# Which antibody edits suit Cas2 from a Lokiarchaeota archaeon?

## What is the target, and where is its site?

The target is the CRISPR-associated endoribonuclease Cas2 from Candidatus Lokiarchaeota archaeon; Cas2 proteins work with Cas1 to add new spacers to CRISPR arrays. The binder is an antibody Fv with a heavy chain (HC) and a light chain (LC). Everything here, structures and binding effects alike, comes from a computer model and not from a laboratory measurement.

Target sequence: MFIITYDISNEKRLKNIAKICESYLIRVQKSVFEGDLTKSQLHILQEKLTKTMDKEEDSIIIYFVARASFKRKKAYGKNVEDPYLII

Starting design: VH: EVQLVESGGGVVQPGRSLRLSCAASGFTSSPNHMHWVRQAPGKGLEWVAVISARGSSTYYADSVKGRFTISRDNSKSTLYLQMNNLRAEDTAVYYCARAIRIENPGVLLIYFVIAYWGQGTLVTVSS VL: QSVLTQPPSVSAAPGQKVTISCSGSSSNFALRLISWYQQLPGTAPKLLIYDNSKRASGIPDRFSGSKSGTSATLGITGLQTGDEADYYCGTRDFSLKVWVFGGGTKLTVL

In silico complex, binder last:
């Protein structure tokens, strides 16, 4: 289970980032998406986001939440403390 | 050696304006996000405003929204804070601060954290 | 503006360990990335910890950070008299597009 949060400084890039996320994940808040991704889907998603964002202006953070601990609880699960948590 | 040097602080009457400047030097990387953070005497840190690396976005604390304007001139490596309609509660040391970009090569993580701070400049608003 | 709560003061003797907490009331605190700053008397703040637990360049390993769902912790071991300072946690609220500092914690080394 992955969670993506972002802050995009430009309206055109913001729309494009949201569209990319919508192709792979479910929106749960204005700038927050979640869902399951295969290894290849994650790679493609990250590549598309990286190409679209401006690394000097924008922030994007991907969290991995261990599937065994993620029981569809609100507040982004108990184990979302480290953005690099991988089972 | 990186440095941030604030200037333009002073004593002003309520309702007046001041413009603060911050000269950046010694940074070898591209421009980064810049902040103003203030500290009233004997109090904690209060974030005031941020401007993105190329100035495409700005955000303000509610306490200063509509009165303060953050701006930058990257050709001069200088950050500004225009402070209008000053109030007694704006009395503080104003710090210029520069972010660093945090990124992880494994999983996409790119965000900014306030890292470098200037010495501050004192603004006193009193009758 | 402060949605981050810190104890106003902590104290310990030289050589001991101390922890400083930073707690948030927001439901999305688990997703926030916490930084810690040291402000020595009469000086500007200095970055100690970013990304919840990573030390800034030049920061000794006796400074550590951790975070759980609603609380972050700065740990300092082997306390020295030179560690006497104010300590602030900070984060960005991506929803409100603001930066927030905790109220600060004064560390006294007895």
């Amino acid at each position: 289970m992955f969670i993506i949060t972002y802050d995009i400084s430009n309206e055109k890039r913001l729309k494009n980032i949201a569209k990319i996320c919508e192709s792979y994940l479910i929106r749960v808040q204005k700038s927050v998406f979640e869902g399951d991704l295969t290894k290849s889907q994650l790679h493609i998603l990250q590549e598309k986001l990286t190409k679209t964002m401006d690394k000097e202006e924008d922030s994007i953070i991907i969290y991995f939440v261990a599937r065994a601990s993620f029981k569809r609880k609100k507040a982004y699960g108990k184990n979302v403390e480290d953005p690099y948590l991988i089972i | 050696e990186v440095q941030l040097v604030e200037s333009g602080g002073g004593v002003v009457q309520p309702g007046r304006s001041l413009r603060l400047s911050c000269a950046a030097s010694g940074f070898t990387s591209s421009p980064n996000h810049m902040h103003w953070v203030r500290q009233a005497p004997g109090k904690g840190l209060e974030w005031v405003a941020v401007i993105s690396a190329r100035g495409s976005s700005t955000y303000y604390a509610d306490s200063v929204k509509g009165r303060f304007t953050i701006s930058r001139d990257n050709s001069k490596s200088t950050l500004y804070l225009q402070m209008n309609n000053l109030r007694a509660e704006d009395t503080a040391v104003y710090y210029c601060a520069r972010a660093i970009r945090i990124e992880n090569p494994g999983v996409l993580l790119i965000y900014f954290v306030i890292a470098y701070w200037g010495q501050g400049t004192l603004v006193t608003v009193s009758s | 503006q402060s949605v981050l709560t810190q104890p106003p003061s902590v104290s310990a003797a030289p050589g001991q360990k101390v922890t400083i907490s930073c707690s948030g009331s927001s439901s999305n605190f688990a997703l926030r990335l916490i930084s810690w700053y040291q402000q020595l008397p009469g000086t500007a703040p200095k970055l100690l910890i970013y990304d919840n637990s990573k030390r800034a360049s030049g920061i000794p390993d006796r400074f550590s950070g951790s975070k759980s769902g609603t609380s972050a912790t700065l740990g300092i071991t082997g306390l020295q008299t030179g560690d006497e300072a104010d300590y602030y946690c900070g984060t960005r609220d991506f929803s409100l597009k603001v930066w927030v500092f905790g109220g600060g914690t004064k560390l006294t080394v007895l």

Residues are numbered straight along each chain as shown. The target's site has two characters. One is a charged loop, where Asp54, Glu56, Glu57 and Asp58 surround a lone Lys55. The other is a greasy strand, Ile60 to Ile62, with acidic Asp7 nearby. At each step, edits are tried on the best design so far, called the reference.

## Tyrosine in place of LC Asn28

LC Asn28, in the first light-chain loop, has no steady contact with the target. True or false: the variant with tyrosine here binds the target less tightly than the reference does?

False; it is predicted to bind more tightly, and the edit is carried forward. Tyr28 hydrogen-bonds to the target's Gln29 and rests against Pro83. A larger, aromatic side chain probably puts an idle position to use.

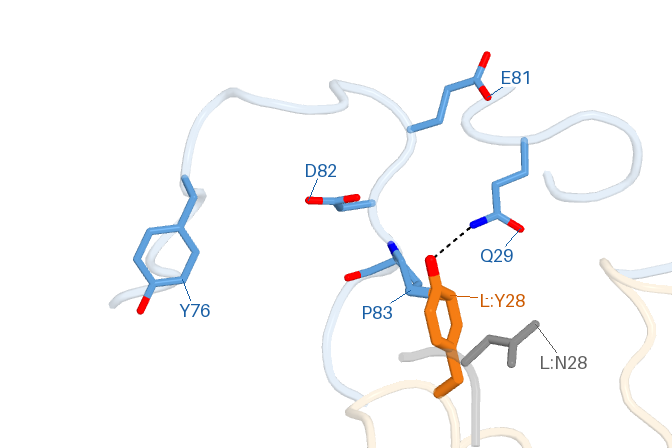
Tyrosine (orange) in place of LC Asn28 (gray), near the target's Gln29, Asp82 and Pro83 (blue). Throughout, dashed lines are the polar contacts of just the one model drawn; a bond that most other predictions lack is treated as absent in the text.

## Serine in place of HC Leu108

HC Leu108, in the third heavy-chain loop, sits against the target's Gln46, Leu49, Ile60 and Ile62, and its backbone hydrogen-bonds to Gln46 and Ile62. Is serine here deleterious to binding of the target?

Yes, strongly so, by prediction; the reference stands. The model finds no dependable placement for the variant. Serine is small and polar, so it likely cannot fill the greasy space leucine occupied.

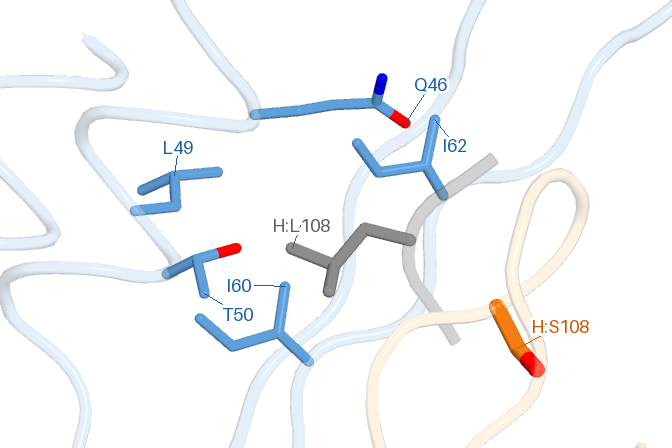
Serine in place of HC Leu108, laid onto the earlier pose, near the target's Leu49, Ile60 and Ile62.

## Asparagine in place of HC His33, tryptophan in place of LC Leu31

The HC His33 side chain hydrogen-bonds to the backbone of the target's Glu56 and Glu57. LC Leu31 lies against Tyr63, with a hydrogen bond from its own backbone. Does the double variant hold on to the target more tightly?

Seemingly not; its modelled grip loosens greatly, and neither edit is kept. Trp31 reaches Ile3, Tyr63, Tyr84 and Ile86, but Asn33 only grazes Glu56. The wider tryptophan contacts evidently do not make up for the losses, though this pair cannot show which edit costs more.

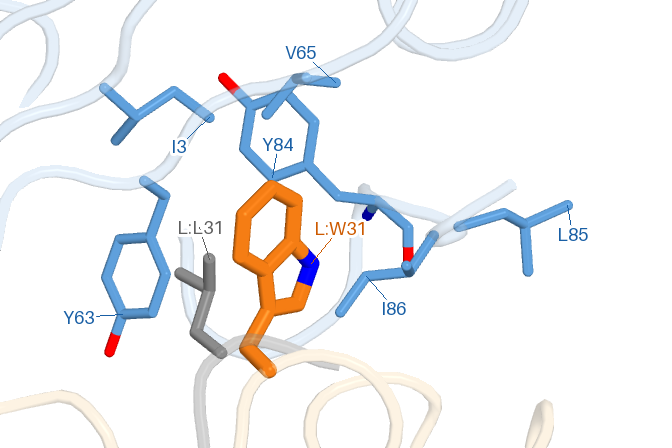
Tryptophan in place of LC Leu31, near the target's Ile3, Tyr63, Tyr84 and Ile86.

## Aspartate in place of HC Ser52

HC Ser52, in the second heavy-chain loop, hydrogen-bonds to the target's Glu57. What would you expect if aspartate replaced it and the binder were then tested against the target?

Expect much weaker binding, according to the model; serine stays. Asp52 sits close to Glu57 with the same negative charge, and the hydrogen bond is gone. Repulsion between the two acids is the likely reason.

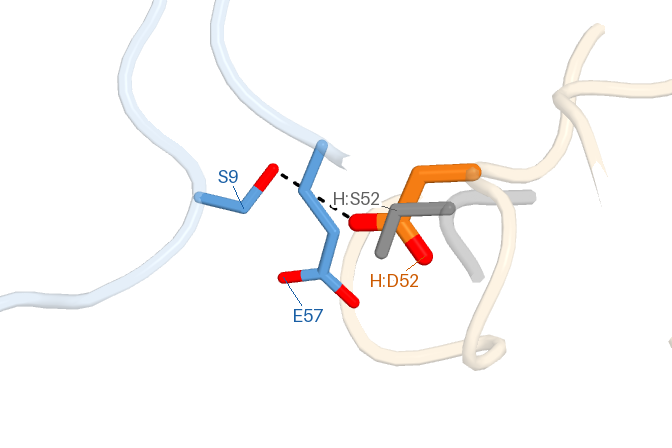
Aspartate in place of HC Ser52, near the target's Ser9 and Glu57.

## Lysine in place of HC Ile110, valine in place of LC Tyr28

HC Ile110 lies against the target's Met53 and Lys55 and pairs backbone to backbone with Ile60. LC Tyr28 touches Gln29 and Pro83. Up, down or flat: predicted binding after both edits?

Down, and by a lot, so the reference is unchanged. No reliable pose emerges. Lysine would bring a positive charge towards the target's Lys55, a plausible cause, but the two edits are not separated.

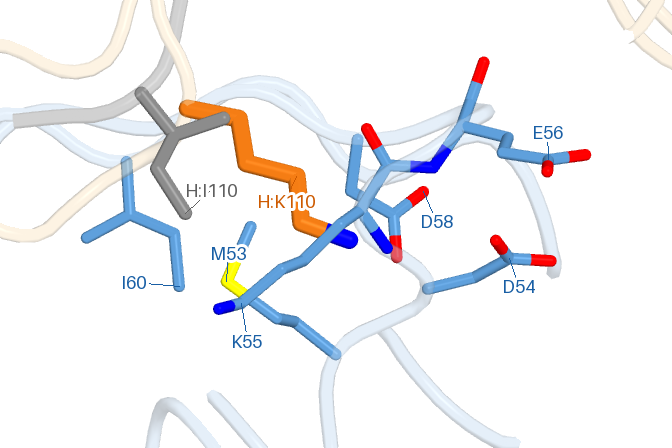
Lysine in place of HC Ile110, laid onto the earlier pose, near the target's Met53, Lys55 and Ile60.

## Tryptophan in place of LC Leu31

This edit now comes alone, with HC His33 intact. LC Leu31 still lies against the target's Tyr63 and hydrogen-bonds to it through its backbone. Does tryptophan strengthen how the binder holds onto the target?

No, predicted binding gets weaker, though less drastically than when HC His33 changed too. The edit is dropped. The pose shifts, Trp31 has no steady contact, and LC Tyr28 loses its bond to Gln29. Tryptophan's bulk is probably too much for this spot.

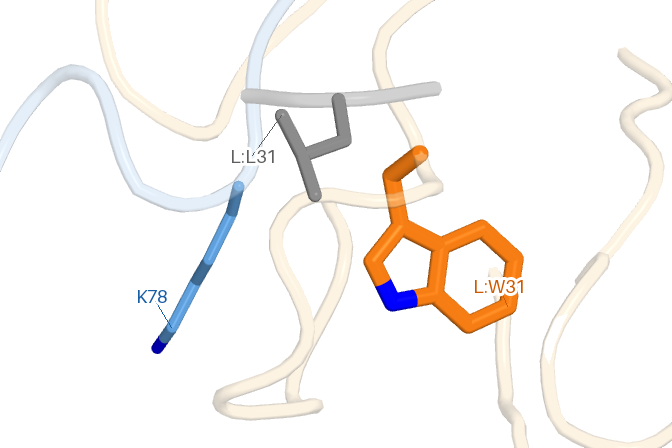
Tryptophan in place of LC Leu31, with the old binder laid onto the new pose, near the target's Lys78.

## Histidine in place of HC Tyr59, tryptophan in place of HC Phe112

HC Tyr59 hydrogen-bonds to the target's Asp7 and lies against it; HC Phe112 rests on Glu56. True or false: the double variant binds the target less tightly than the reference does?

True, it is predicted to bind less tightly, and both edits are set aside. His59 merely grazes Asp7, while Trp112 keeps Glu56 and adds a hydrogen bond to the backbone of Asp58. The weakened Asp7 contact may be to blame, but the pair leaves that open.

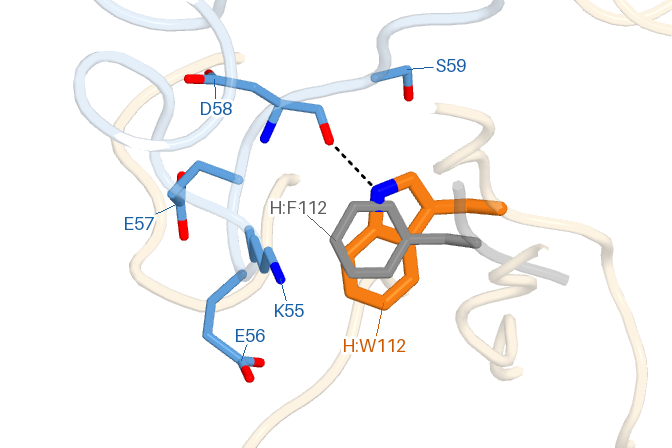
Tryptophan in place of HC Phe112, near the target's Glu56, Glu57 and Asp58.

## Asparagine in place of HC Ser52

HC Ser52 hydrogen-bonds to the target's Glu57. Asparagine is uncharged, unlike the aspartate tried earlier. Is it deleterious to binding of the target?

Yes, and again heavily, in the model's estimate; serine remains. Asn52 keeps the hydrogen bond and even lies against Glu57, so the contacts do not explain the drop. Asparagine is larger than serine, and tight space here is one possibility.

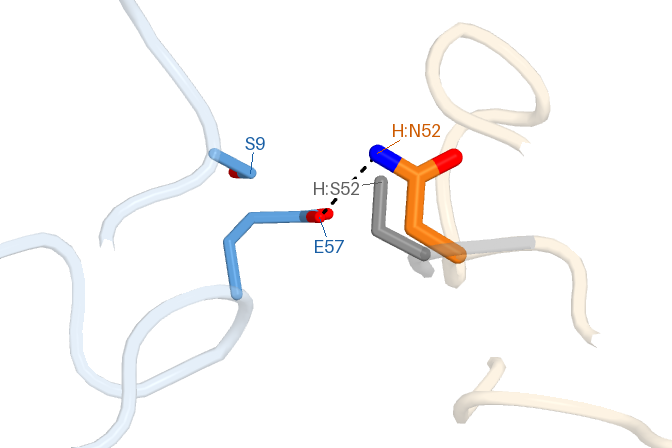
Asparagine in place of HC Ser52, near the target's Ser9 and Glu57.

## Arginine in place of HC Ser30, proline in place of HC Phe112

HC Ser30 just grazes the target's Glu56, and HC Phe112 rests on that same residue. Does the double variant hold on to the target more tightly?

Seemingly not; its predicted grip loosens greatly, and the reference holds. Arg30 does form a salt bridge with Glu56, but Pro112 only brushes Ser59 and the whole pose shifts. Proline's rigidity may disturb the loop, although the edits are not tested apart.

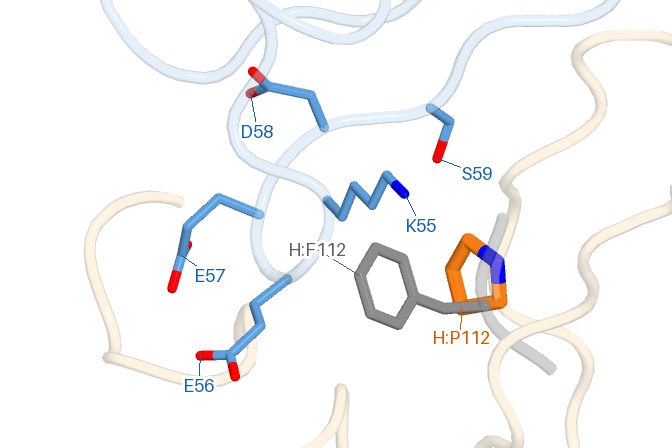
Proline in place of HC Phe112, near the target's Glu56, Asp58 and Ser59.

## Serine in place of HC Ala53

HC Ala53 makes a backbone hydrogen bond to the target's Glu57. What would you expect if serine took its place and the binder were tested against the target?

Expect roughly unchanged binding, by prediction; alanine is retained. The Ser53 side chain gains a hydrogen bond to the backbone of Glu56, but HC His33 loses its own bond there. One polar contact seems to stand in for another.

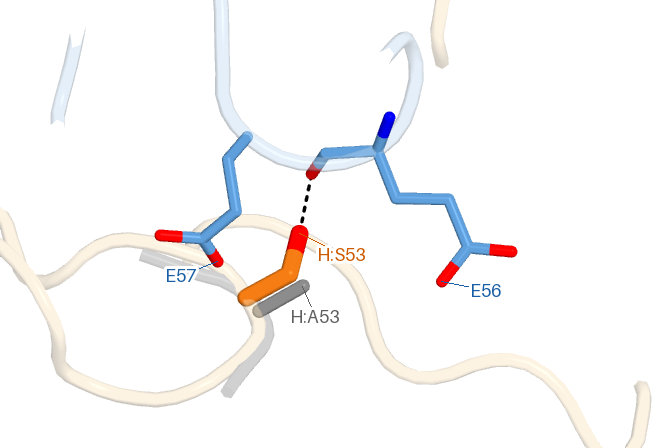
Serine in place of HC Ala53, near the target's Glu56 and Glu57.

## Lysine in place of HC Leu109, lysine in place of HC Phe112

HC Leu109 lies against the target's Ile61, and HC Phe112 against Glu56. Up, down or flat: predicted binding after both edits?

Up, and both lysines join the reference. Lys109 still covers Ile61, and the Lys112 side chain hydrogen-bonds to the backbone of Lys55 and Asp58. Positive charge probably suits this acidic neighborhood, but how the gain divides between the two is unknown.

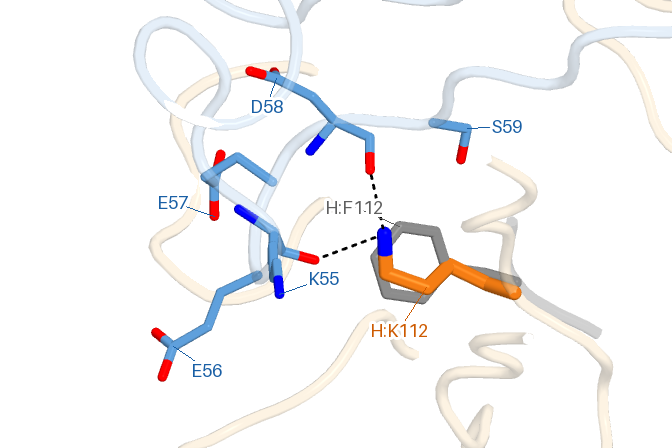
Lysine in place of HC Phe112, near the target's Lys55, Glu56 and Asp58.

## Histidine in place of HC Ser30, glutamate in place of HC Leu108

HC Ser30 now hydrogen-bonds to the target's Glu56. HC Leu108 still covers Gln46, Leu49, Ile60 and Ile62. Does this pair of edits strengthen how the binder holds onto the target?

No, modelled binding gets much weaker, and the pair is rejected. His30 keeps the bond to Glu56, but Glu108 retains only the backbone pairing with Ile62. Putting a charge among greasy residues is the likelier fault, in line with the serine result at HC 108.

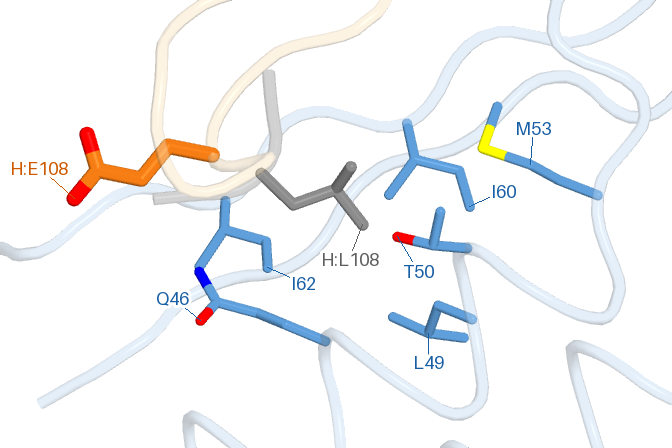
Glutamate in place of HC Leu108, near the target's Leu49, Ile60 and Ile62.

## Asparagine in place of LC Tyr28, arginine in place of LC Lys97

LC Tyr28 rests on the target's Pro83 and Tyr84; LC Lys97 forms a salt bridge with Asp7. True or false: the double variant binds the target less tightly than the reference does?

False; predicted binding is roughly equal, and the reference stays put. Arg97 keeps the salt bridge, as its matching charge would suggest. Asn28 only skims Gln29 and Asp82, yet no clear loss follows, so tyrosine's advantage looks less certain in this later design.

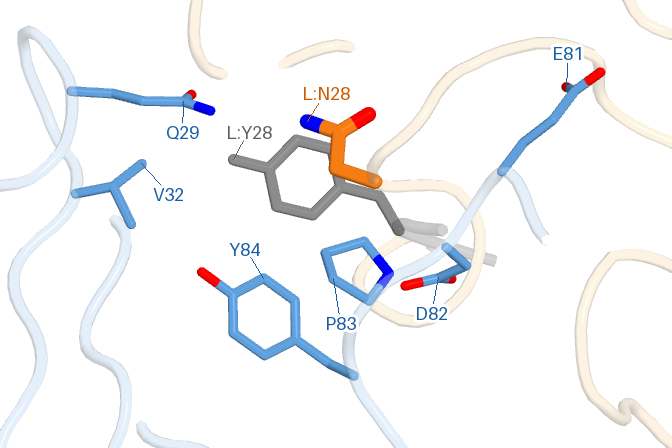
Asparagine in place of LC Tyr28, near the target's Gln29, Asp82, Pro83 and Tyr84.

## Tyrosine in place of HC Glu103, tyrosine in place of HC Leu108

HC Glu103 forms a salt bridge with the target's Lys55, and HC Leu108 fills the greasy patch around Ile60 and Ile62. Is this double edit deleterious to binding of the target?

Yes, severely, by prediction; both original residues stay. The model offers no trustworthy pose. Tyrosine cannot replace glutamate's negative charge beside Lys55, and it is a bulkier, more polar fit than leucine; either could matter.

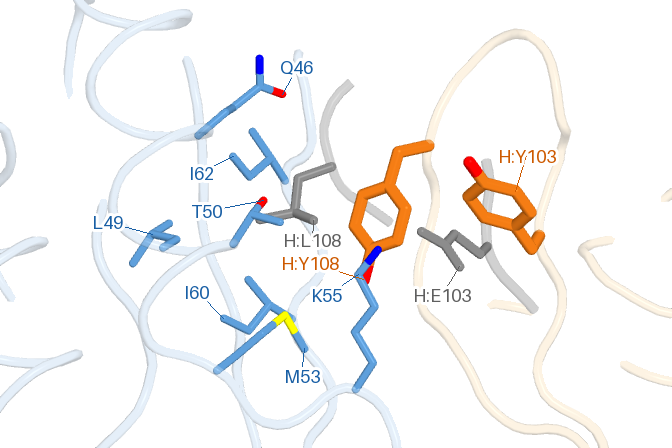
Tyrosine in place of HC Leu108 and HC Glu103, laid onto the earlier pose, near the target's Leu49, Lys55, Ile60 and Ile62.

## Methionine in place of LC Arg32, phenylalanine in place of LC Arg92

LC Arg32 has no steady contact, while LC Arg92 forms a salt bridge with the target's Asp7. Does the double variant hold on to the target more tightly?

Seemingly yes, in the model, and both edits enter the reference. Phe92 gives up the salt bridge but still lies against Asp7, and Met32 touches nothing steadily. Nearby, LC Leu31 gains Ile86 and LC Phe94 moves from Ile61 to Val32. Less charge and more greasy surface may help, but the contacts do not settle it.

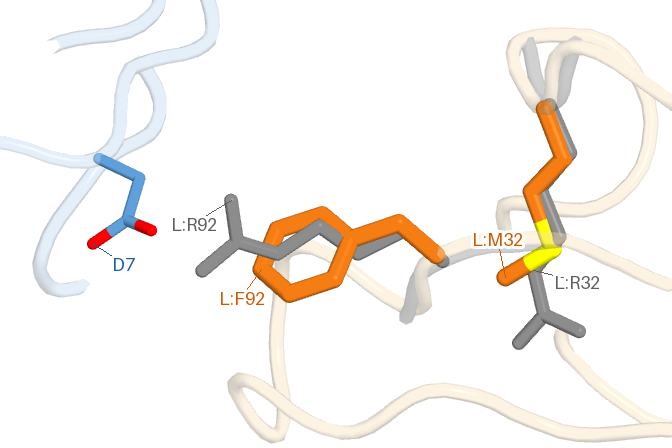
Phenylalanine in place of LC Arg92 and methionine in place of LC Arg32, with the old binder laid onto the new pose, near the target's Asp7.

## Valine in place of HC Ser52, arginine in place of LC Phe94

HC Ser52 hydrogen-bonds to the target's Glu57, and LC Phe94 lies against Thr5 and Val32. What would you expect if both edits were applied and the binder tested against the target?

Expect much weaker binding, as the model has it; neither edit is adopted. No convincing pose appears. Valine's side chain cannot hydrogen-bond to Glu57, and arginine is a charged substitute for a greasy ring, but their shares cannot be told apart.

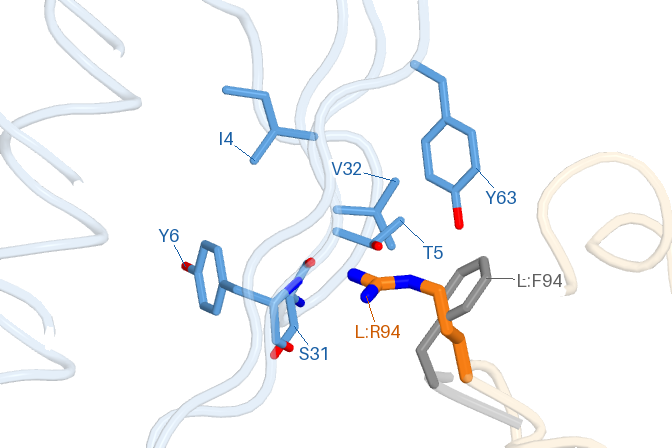
Arginine in place of LC Phe94, laid onto the earlier pose, near the target's Thr5 and Val32.

## Asparagine in place of HC Arg101, tyrosine in place of LC Leu31

HC Arg101 lies along the target's Lys55. LC Leu31 touches Ile3, Tyr63 and Ile86, with a backbone hydrogen bond to Tyr63. Up, down or flat: predicted binding after both edits?

Down, a long way, so the reference is left as it was. Tyr31 keeps most of its contacts but loses Ile86. Asn101 only skims Lys55 and Glu56, and HC Ala53 comes away from Glu56. The shorter Asn101 may reach too little, though the pairing leaves this unproven.

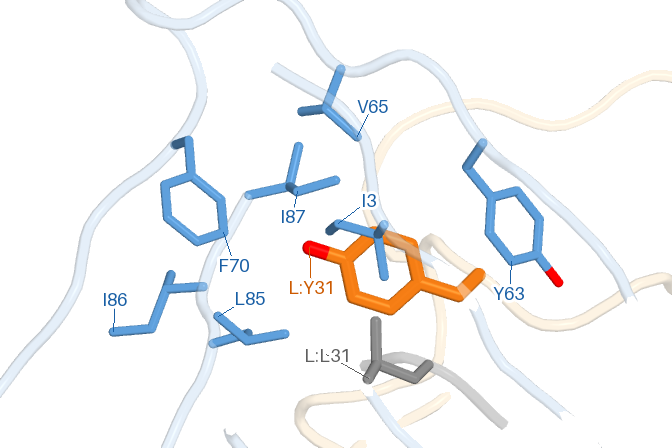
Tyrosine in place of LC Leu31, near the target's Ile3, Tyr63 and Ile86.

## Which design comes out best?

The best design is the start plus five edits: HC Lys109 and Lys112, and LC Tyr28, Met32 and Phe92. It is predicted to bind far better than the start, with a confidently modelled interface.

Final design: VH: EVQLVESGGGVVQPGRSLRLSCAASGFTSSPNHMHWVRQAPGKGLEWVAVISARGSSTYYADSVKGRFTISRDNSKSTLYLQMNNLRAEDTAVYYCARAIRIENPGVLKIYKVIAYWGQGTLVTVSS VL: QSVLTQPPSVSAAPGQKVTISCSGSSSYFALMLISWYQQLPGTAPKLLIYDNSKRASGIPDRFSGSKSGTSATLGITGLQTGDEADYYCGTFDFSLKVWVFGGGTKLTVL

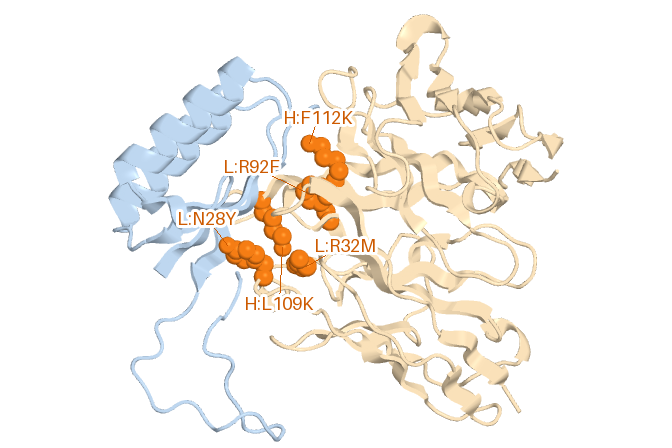
The whole final complex, with the target in pale blue, the binder in pale orange and the side chains that differ from the start as orange spheres.

## What does this target want from a binder?

For the greasy strand, the predictions favor leucine at HC 108: serine alone fails badly, and glutamate and tyrosine fail in pairs. They also favor keeping HC Ile110, though lysine was tried there only alongside another edit.

At the acidic loop, they favor small, hydrogen-bonding serine at HC 52. Aspartate, asparagine and valine all accompany large predicted losses, the first two on their own. HC Arg54 bridges Asp54 and Glu56 in the final model, and lysines at HC 109 and 112 arrive with a gain. Lys55 is the exception, and HC Glu103 answers it with a negative charge.

On the light chain, leucine at 31 looks better than tryptophan, while tyrosine is unresolved. A positive residue at 97 suits Asp7, and lysine and arginine seem interchangeable. Phenylalanine at 92 is favored only as part of a pair, and the preference for tyrosine at 28 is modest.

What to avoid, then, is negative charge facing the acidic loop, polar or charged side chains in the isoleucine patch, and bulk where a small residue already fits. Added contacts alone are a poor guide, since several edits that gain them are still predicted to weaken binding.